# A nanobody against a bacterial DUF192 domain-containing protein

The target was a bacterial DUF192 domain-containing protein, and its sequence may represent a single domain.

Target sequence: MAWLTREGQVLASAEVAQTRAERRRGLLGRSDLEGVFVLKAKSLHTVGMKFAIDVAFCNAEGTVLRVLTVAPNRVTLPVLAAKSAIEAPAGAFRLWGVVPGDRLEVR

Starting nanobody (VHH): DVQLVESGGGLVQPGGSLRLSCAASGFTISGTIMGWFRQAPGKEREFIGSINANDGDAFYAVSEKGRFTISRDNSKNTLYLQMNSLRPEDTAVYYCAAFVSSSSRFRLYWGQGTLVTVSS

Co-folded model of the target and the binder:
């Protein structure tokens, strides 16, 4: 079990994509999201998804570069400096107060 | 079973005040990150502010300019939104949200919303 943290405080449980197949599938086929889903990516799509998500793109150090809400059946523009994407329930990053410049860790 | 029930919405004149309540059941609000959102007709759901799980400090969206105050009463398991100096553009359905942990899982819950109408 992995955890998304900020300054040592746990924000959510984290599921980390471990294989190319997991990264490719993402959240497809799910009806909701518990905790966050983390994968190596510079962009995402929600084609075929049934719910909106929040996404944070982070660099290699875990610094948030961009936060956005993505409706179903959309494709995001690439974030060139990103090394990872963190997918969360829509509204979650705002509720946590996560903004660009914050440092996030997955432990 | 987690449930959030908003109340206190209604019709209010411009310049008026209104206090919204969010009664929580199925979890204890102390230790839970909670907040308020709103959605005006034809617009996306907009974040208003949230309250820190541990110390109860609130974080607000810049657009609110200090007119809104979030507080909680742990003994009543209820979150509040005090809205002052209301304007017609504050007309919206107001939603309470909570990010609740259960066993090692976290889920975002929403209330059904309460309508606030500010008529000019």

The target's site combined a helical patch around Leu95 and Trp96, a strand bearing Ala12 and Ser13, and an acidic loop with Asp32 and Glu34. Numbering is sequential along each chain and follows no antibody scheme. All structures and binding effects described here were computed, not measured. Each step was made on the current lead, the best design up to that point, and compared with it.

## CDR1 and CDR3 against the helix and strand

Step 1, binder Gly35 to Asn in CDR1, was predicted to diminish binding severely. The glycine had only grazed target Leu95, and the variant could not be placed reliably. There may have been little room for a side chain here.

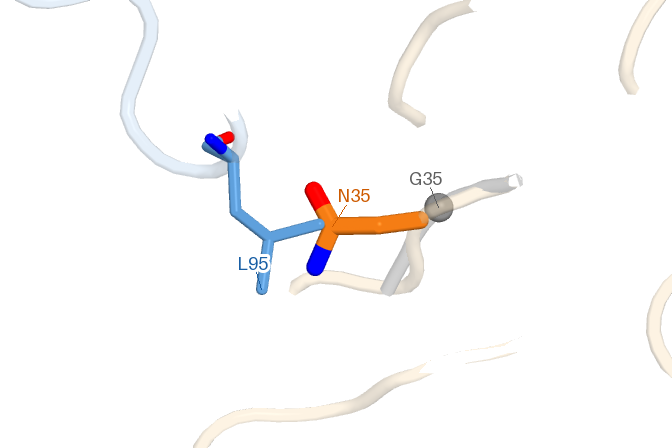
Gly35 to Asn is laid onto the earlier pose near target Leu95, with the old residue gray, the new one orange and the target blue. Dashes in these pictures mark polar contacts in a single prediction; the text follows the consensus of the predictions, so the two can differ.

Step 2 combined Ile33 to Val in CDR1 with Phe106 to Gln and Leu108 to Phe in CDR3. Predicted affinity was higher, and this design became the current lead. Val33 kept target Leu95 but lost Trp96. Gln106 gave up target Trp3 and a backbone hydrogen bond with target Gly35, but stayed against Ala12 and Ser13 and hydrogen-bonded to the serine's backbone and side chain. The larger Phe108 extended its reach from target Pro89 and Gly91 to Ala92 and Leu95, while binder Phe99 left Pro89. No single change could be credited.

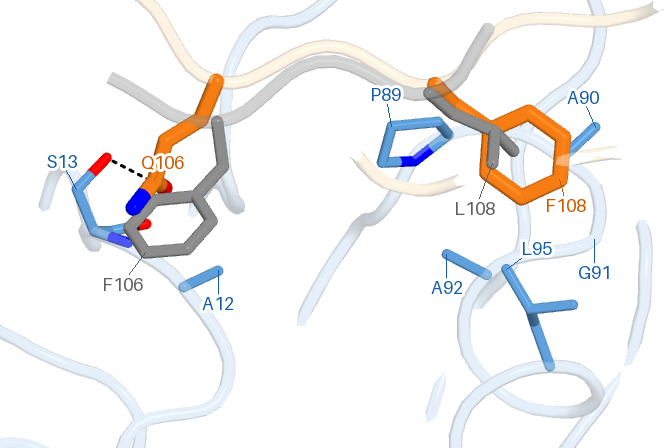
Phe106 to Gln and Leu108 to Phe appear with target Ala12, Ser13, Pro89 and Leu95.

## CDR3 between the acidic loop and the helix

In step 3, binder Arg107 to Pro was computed to be highly unfavorable. Arginine had formed salt bridges with target Asp32 and Glu34, and no dependable complex emerged with proline. Removing the positive charge, constraining the backbone, or both could have been responsible.

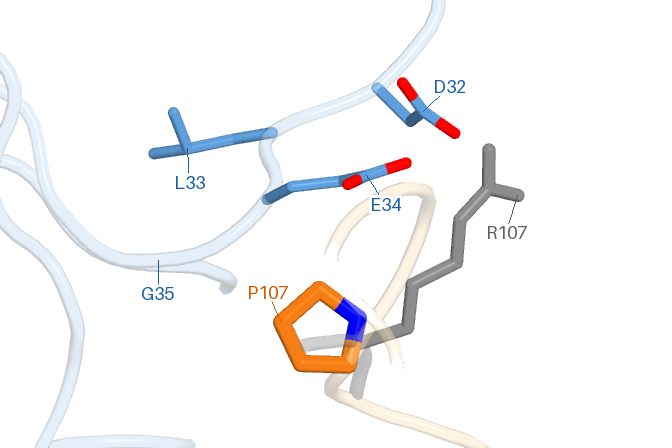
Arg107 to Pro is overlaid on the earlier pose beside target Asp32 and Glu34.

Step 4 changed binder Phe59 to Met, Arg107 to Pro and Phe108 to Tyr, and predicted affinity was far lower. Phe59 in CDR2 had rested on target Gly97, Arg107 on the acidic loop and Phe108 on the helical patch. The variant's binding mode was uncertain. Given step 3, the proline alone may have been enough to cause this.

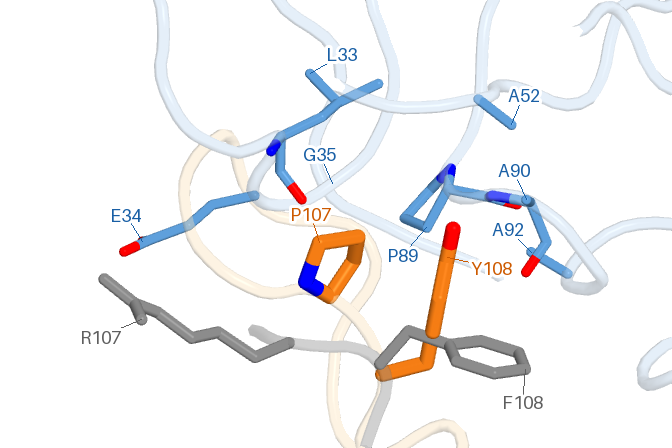
Phe108 to Tyr and Arg107 to Pro are superimposed on the earlier pose near target Glu34, Pro89 and Ala92.

Made alone in step 5, binder Phe108 to Tyr was predicted to be strongly deleterious. Phenylalanine had covered target Pro89, Gly91, Ala92 and Leu95, whereas the variant had no convincing placement. The added hydroxyl probably fitted poorly against this nonpolar surface.

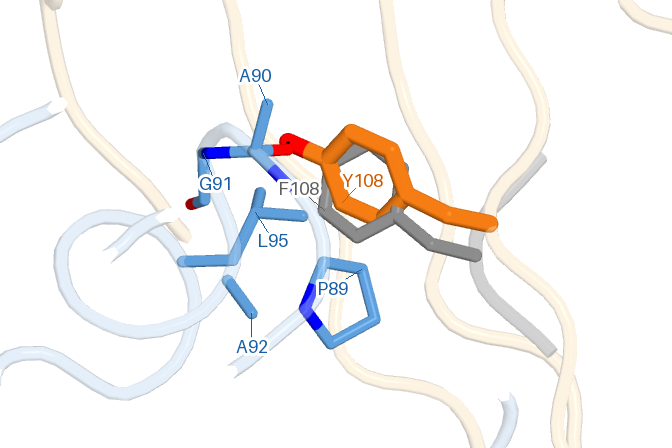
Phe108 to Tyr is shown with target Pro89, Gly91, Ala92 and Leu95.

Step 6, binder Phe99 to Tyr, was predicted to diminish binding. The ring stayed against target Ala12 and Trp96, and the residue gained a hydrogen bond to the backbone of target Glu34. These contacts did not explain the loss, though burying a hydroxyl can cost more than its bond repays.

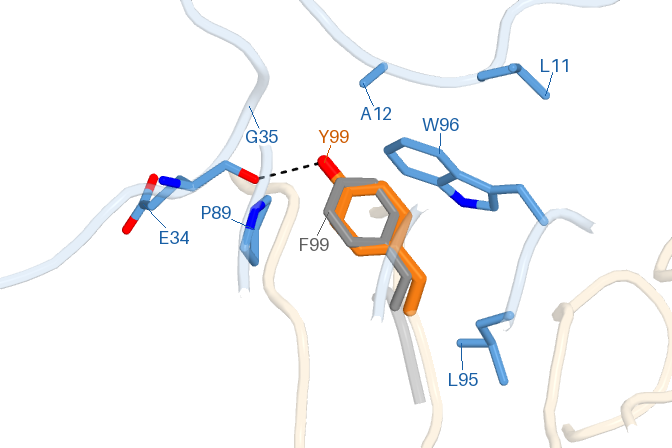
Phe99 to Tyr is drawn among target Ala12, Glu34 and Trp96.

## CDR2 at the helix

Predicted affinity was much lower after step 7, binder Ser50 to Phe. The small serine had nestled against target Leu95 and hydrogen-bonded to its backbone. A phenyl ring cannot make that bond and probably crowded the helix, and the variant yielded no trustworthy pose.

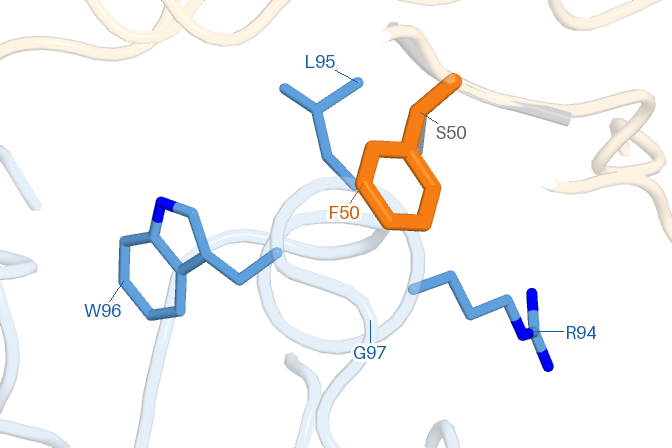
Ser50 to Phe appears beside target Arg94, Leu95 and Trp96.

## The CDR3 contact surface

In step 8, binder Arg107 to Tyr was computed to be unfavorable. Tyrosine lay against target Asp32 and Glu34 and hydrogen-bonded to them, but the salt bridges were gone. This suggested that the acidic loop preferred a positive charge to a neutral donor.

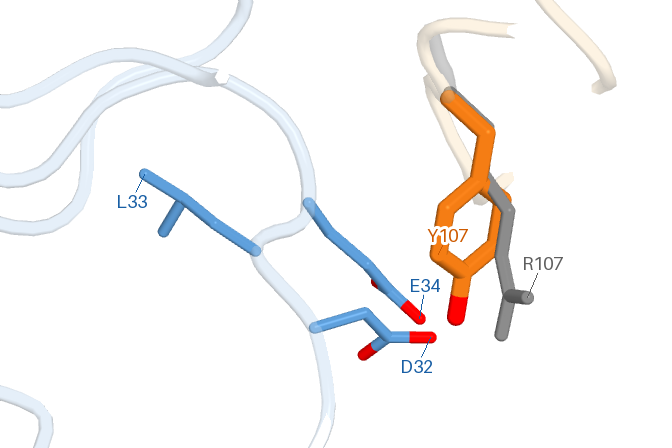
Arg107 to Tyr is shown with target Asp32, Leu33 and Glu34.

Step 9 brought together binder Phe99 to Leu, Gln106 to Phe and Phe108 to Leu, a set predicted to be deleterious. Leu99 kept target Trp96 but exchanged Ala12 for Ala92 and Leu95. Phe106 regained the backbone bond with target Gly35 but lost the bonds to Ser13, and Leu108 retained only target Pro89. New contacts of binder Val33 with target Trp96 and binder Phe37 with target Leu95 apparently did not compensate. The contribution of each change remained unclear.

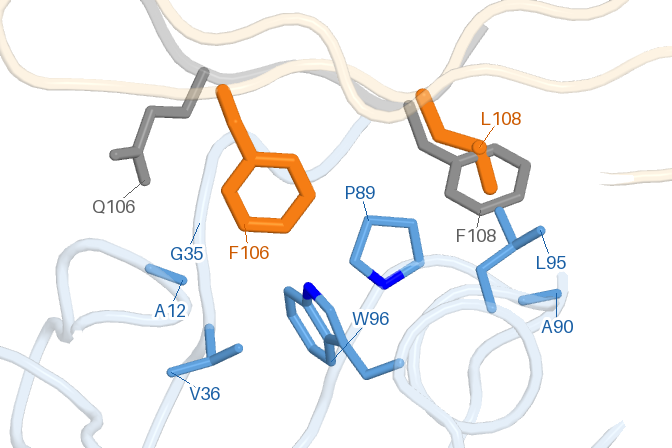
Gln106 to Phe and Phe108 to Leu are drawn with target Ala12, Gly35 and Pro89.

## Around target Leu95 and Trp96

Step 10, binder Val33 to Leu, was predicted to diminish binding sharply. Valine had touched target Leu95, while the leucine variant could not be positioned with confidence. The equally large isoleucine had fitted in the starting design, so shape may have mattered more than size.

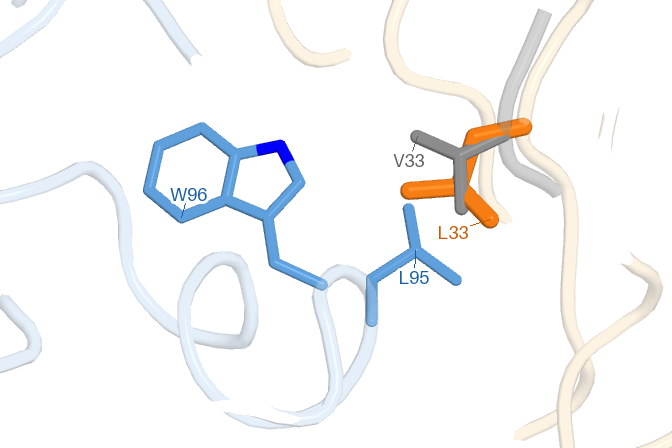
Val33 to Leu appears next to target Leu95 and Trp96.

Step 11 changed binder Met34 to Trp, Gly35 to Leu and Ser50 to Phe, and was computed to be very unfavorable. Met34 and Gly35 had only brushed target Leu95, while Ser50 had bonded to its backbone. With all three enlarged, no reliable binding mode was found, as had happened with Phe50 alone.

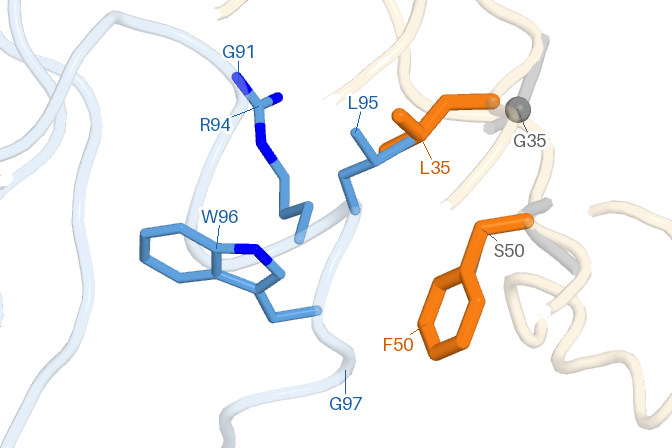
Ser50 to Phe and Gly35 to Leu are laid onto the earlier pose around target Arg94, Leu95 and Trp96.

With binder Gly35 to Ala in step 12, predicted affinity was far lower. Even a methyl group at this spot near target Leu95 left the complex poorly defined. Together with the asparagine and leucine variants, this pointed to very tight space or a backbone shape that needed glycine.

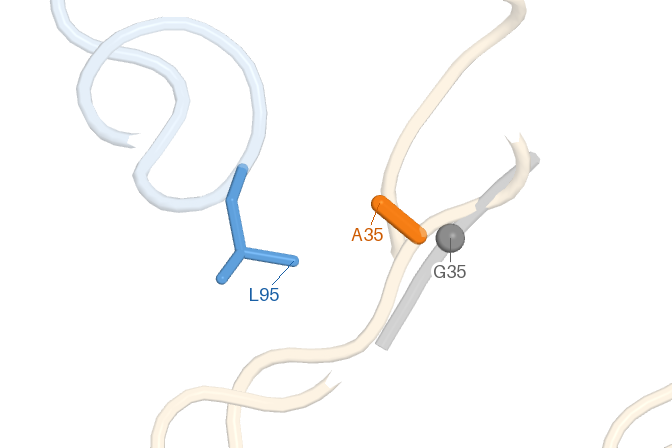
Gly35 to Ala is shown near target Leu95.

Step 13, binder Phe108 to Val, was predicted to boost binding and was carried into the current lead. Valine let go of target Gly91 but kept Pro89, Ala92 and Leu95. Elsewhere in the binder, Val33 reached target Trp96, framework Phe37 reached target Leu95, and Gln106 gained a backbone hydrogen bond to target Glu34. The compact nonpolar side chain may have let its neighbors settle closer.

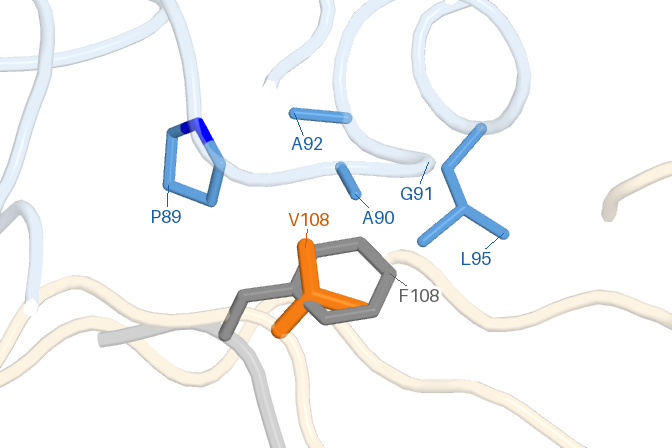
Phe108 to Val is drawn against target Pro89, Ala92 and Leu95.

In step 14, binder Phe99 to Trp was predicted to be highly deleterious. The larger ring kept target Trp96 and added Pro89 and Leu95, and binder Arg105 came against target Glu34. However, the newly gained contacts of binder Val33 and Gln106 disappeared, suggesting that the extra bulk disturbed the surrounding fit.

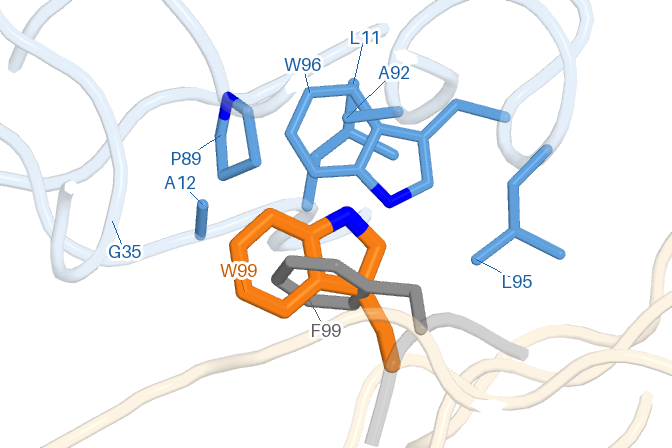
Phe99 to Trp appears among target Pro89, Leu95 and Trp96.

Binder Val33 to Tyr, in step 15, was predicted to be beneficial, and the variant became the current lead. Tyrosine held on to target Leu95 and Trp96 and also reached Leu11. In CDR2, Asn54 gained contact with target Gln9, and Phe59 with target Val99. The long aromatic side chain plausibly helped by spanning hydrophobic residues of both helix and strand.

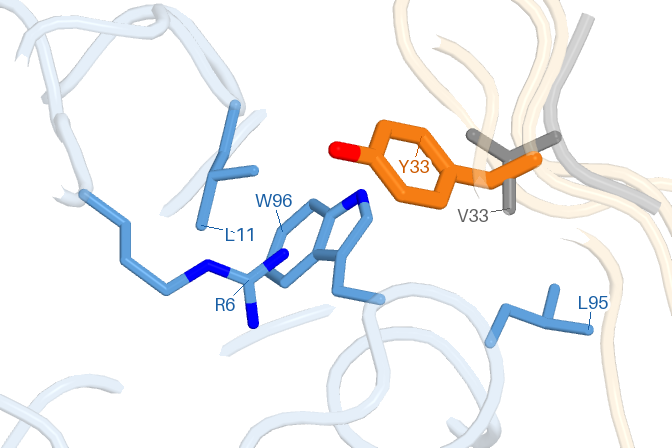
Val33 to Tyr is shown with target Arg6, Leu11, Leu95 and Trp96.

## CDR3 from base to tip

Step 16, binder Ala97 to Tyr, was computed to be strongly unfavorable. The alanine had sat directly against target Leu95, probably leaving no space for a ring, and the variant had no well-supported placement.

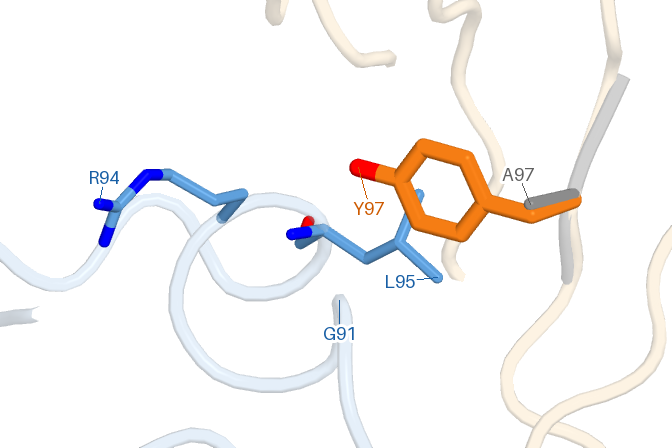
Ala97 to Tyr is overlaid on the earlier pose by target Gly91, Arg94 and Leu95.

Step 17 combined binder Thr32 to Ile, Ser102 to Asp and Val108 to Leu. It was predicted to be roughly neutral, so the current lead stayed. Neither position 32 in CDR1 nor position 102 engaged the target consistently, before or after. Leu108 kept target Pro89 but traded Ala92 and Leu95 for Gly91. Binder Tyr33 gained a hydrogen bond to target Arg6, while Phe37 lost target Arg94 and Leu95, and Phe59 lost target Val99. Gains and losses may have offset each other.

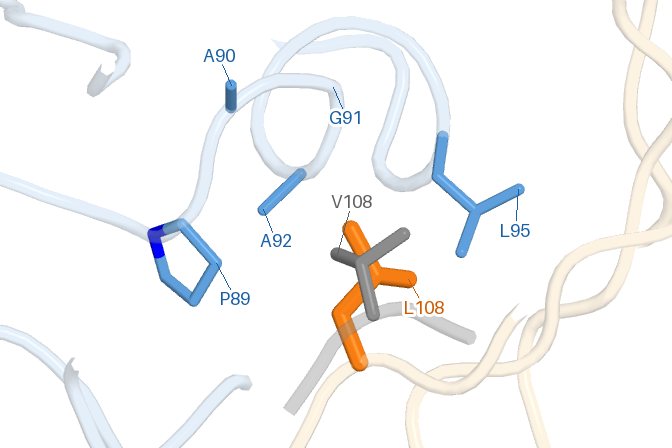
Val108 to Leu is drawn with target Pro89, Gly91, Ala92 and Leu95.

Step 18 changed binder Phe99 to Leu, Ser104 to Gly and Arg107 to Gln, and predicted affinity was much lower. Leu99 kept target Trp96 but swapped Ala12 for Ala92, and position 104 still only skimmed the acidic loop. Gln107 lost the salt bridge to target Asp32 and found no lasting partner. The binder shifted: Phe47 moved from target Arg94 to Trp96 and Gly97, Asn52 bonded to the backbone of target Val10, and Ser50 and Asn54 lost their packing against target Leu95 and Gln9, respectively. The missing charge probably contributed, but its effect was not isolated here.

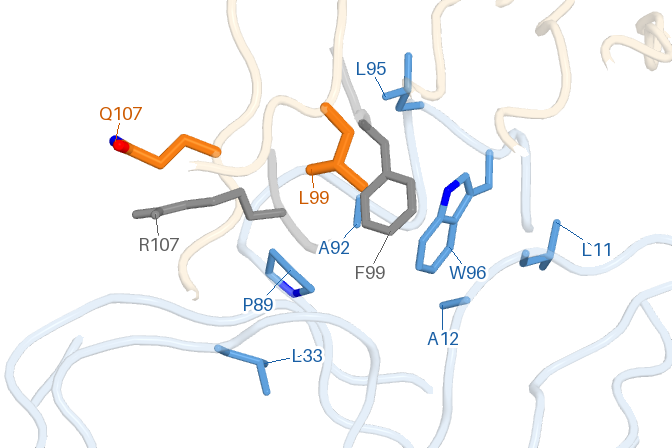
Phe99 to Leu and Arg107 to Gln appear with target Ala12, Leu33, Ala92 and Trp96.

## The whole interface

The best design came from step 15 and differed from the start by Ile33 to Tyr, Phe106 to Gln and Leu108 to Val. Its predicted affinity was far higher than the starting design's, and its interface was modelled with confidence.

Final sequence: DVQLVESGGGLVQPGGSLRLSCAASGFTISGTYMGWFRQAPGKEREFIGSINANDGDAFYAVSEKGRFTISRDNSKNTLYLQMNSLRPEDTAVYYCAAFVSSSSRQRVYWGQGTLVTVSS

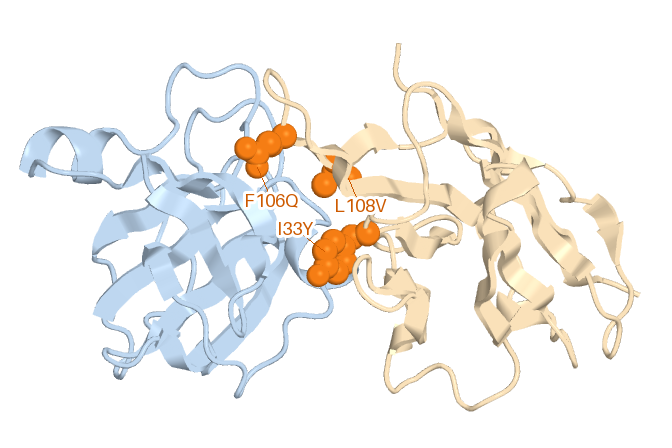
The final complex is shown with the target pale blue, the binder pale orange and the side chains that differ from the start as orange spheres.

The predictions favored a close, mostly nonpolar fit around target Leu95 and Trp96. On the binder, this meant a long aromatic Tyr33, a compact Val108 and phenylalanine at 99, supported by Phe37, Phe47 and Phe59, with Gly35, Ser50 and Ala97 kept small. Beside that patch, the favored design offered hydrogen bonds from Gln106 to target Ser13, and positive charges from Arg105 and Arg107 to target Glu34 and Asp32, respectively.

The predictions argued against any side chain at binder position 35, bulk at 50 or 97, leucine at 33, tyrosine at 99 or 108, tryptophan at 99, and loss of the charge at 107.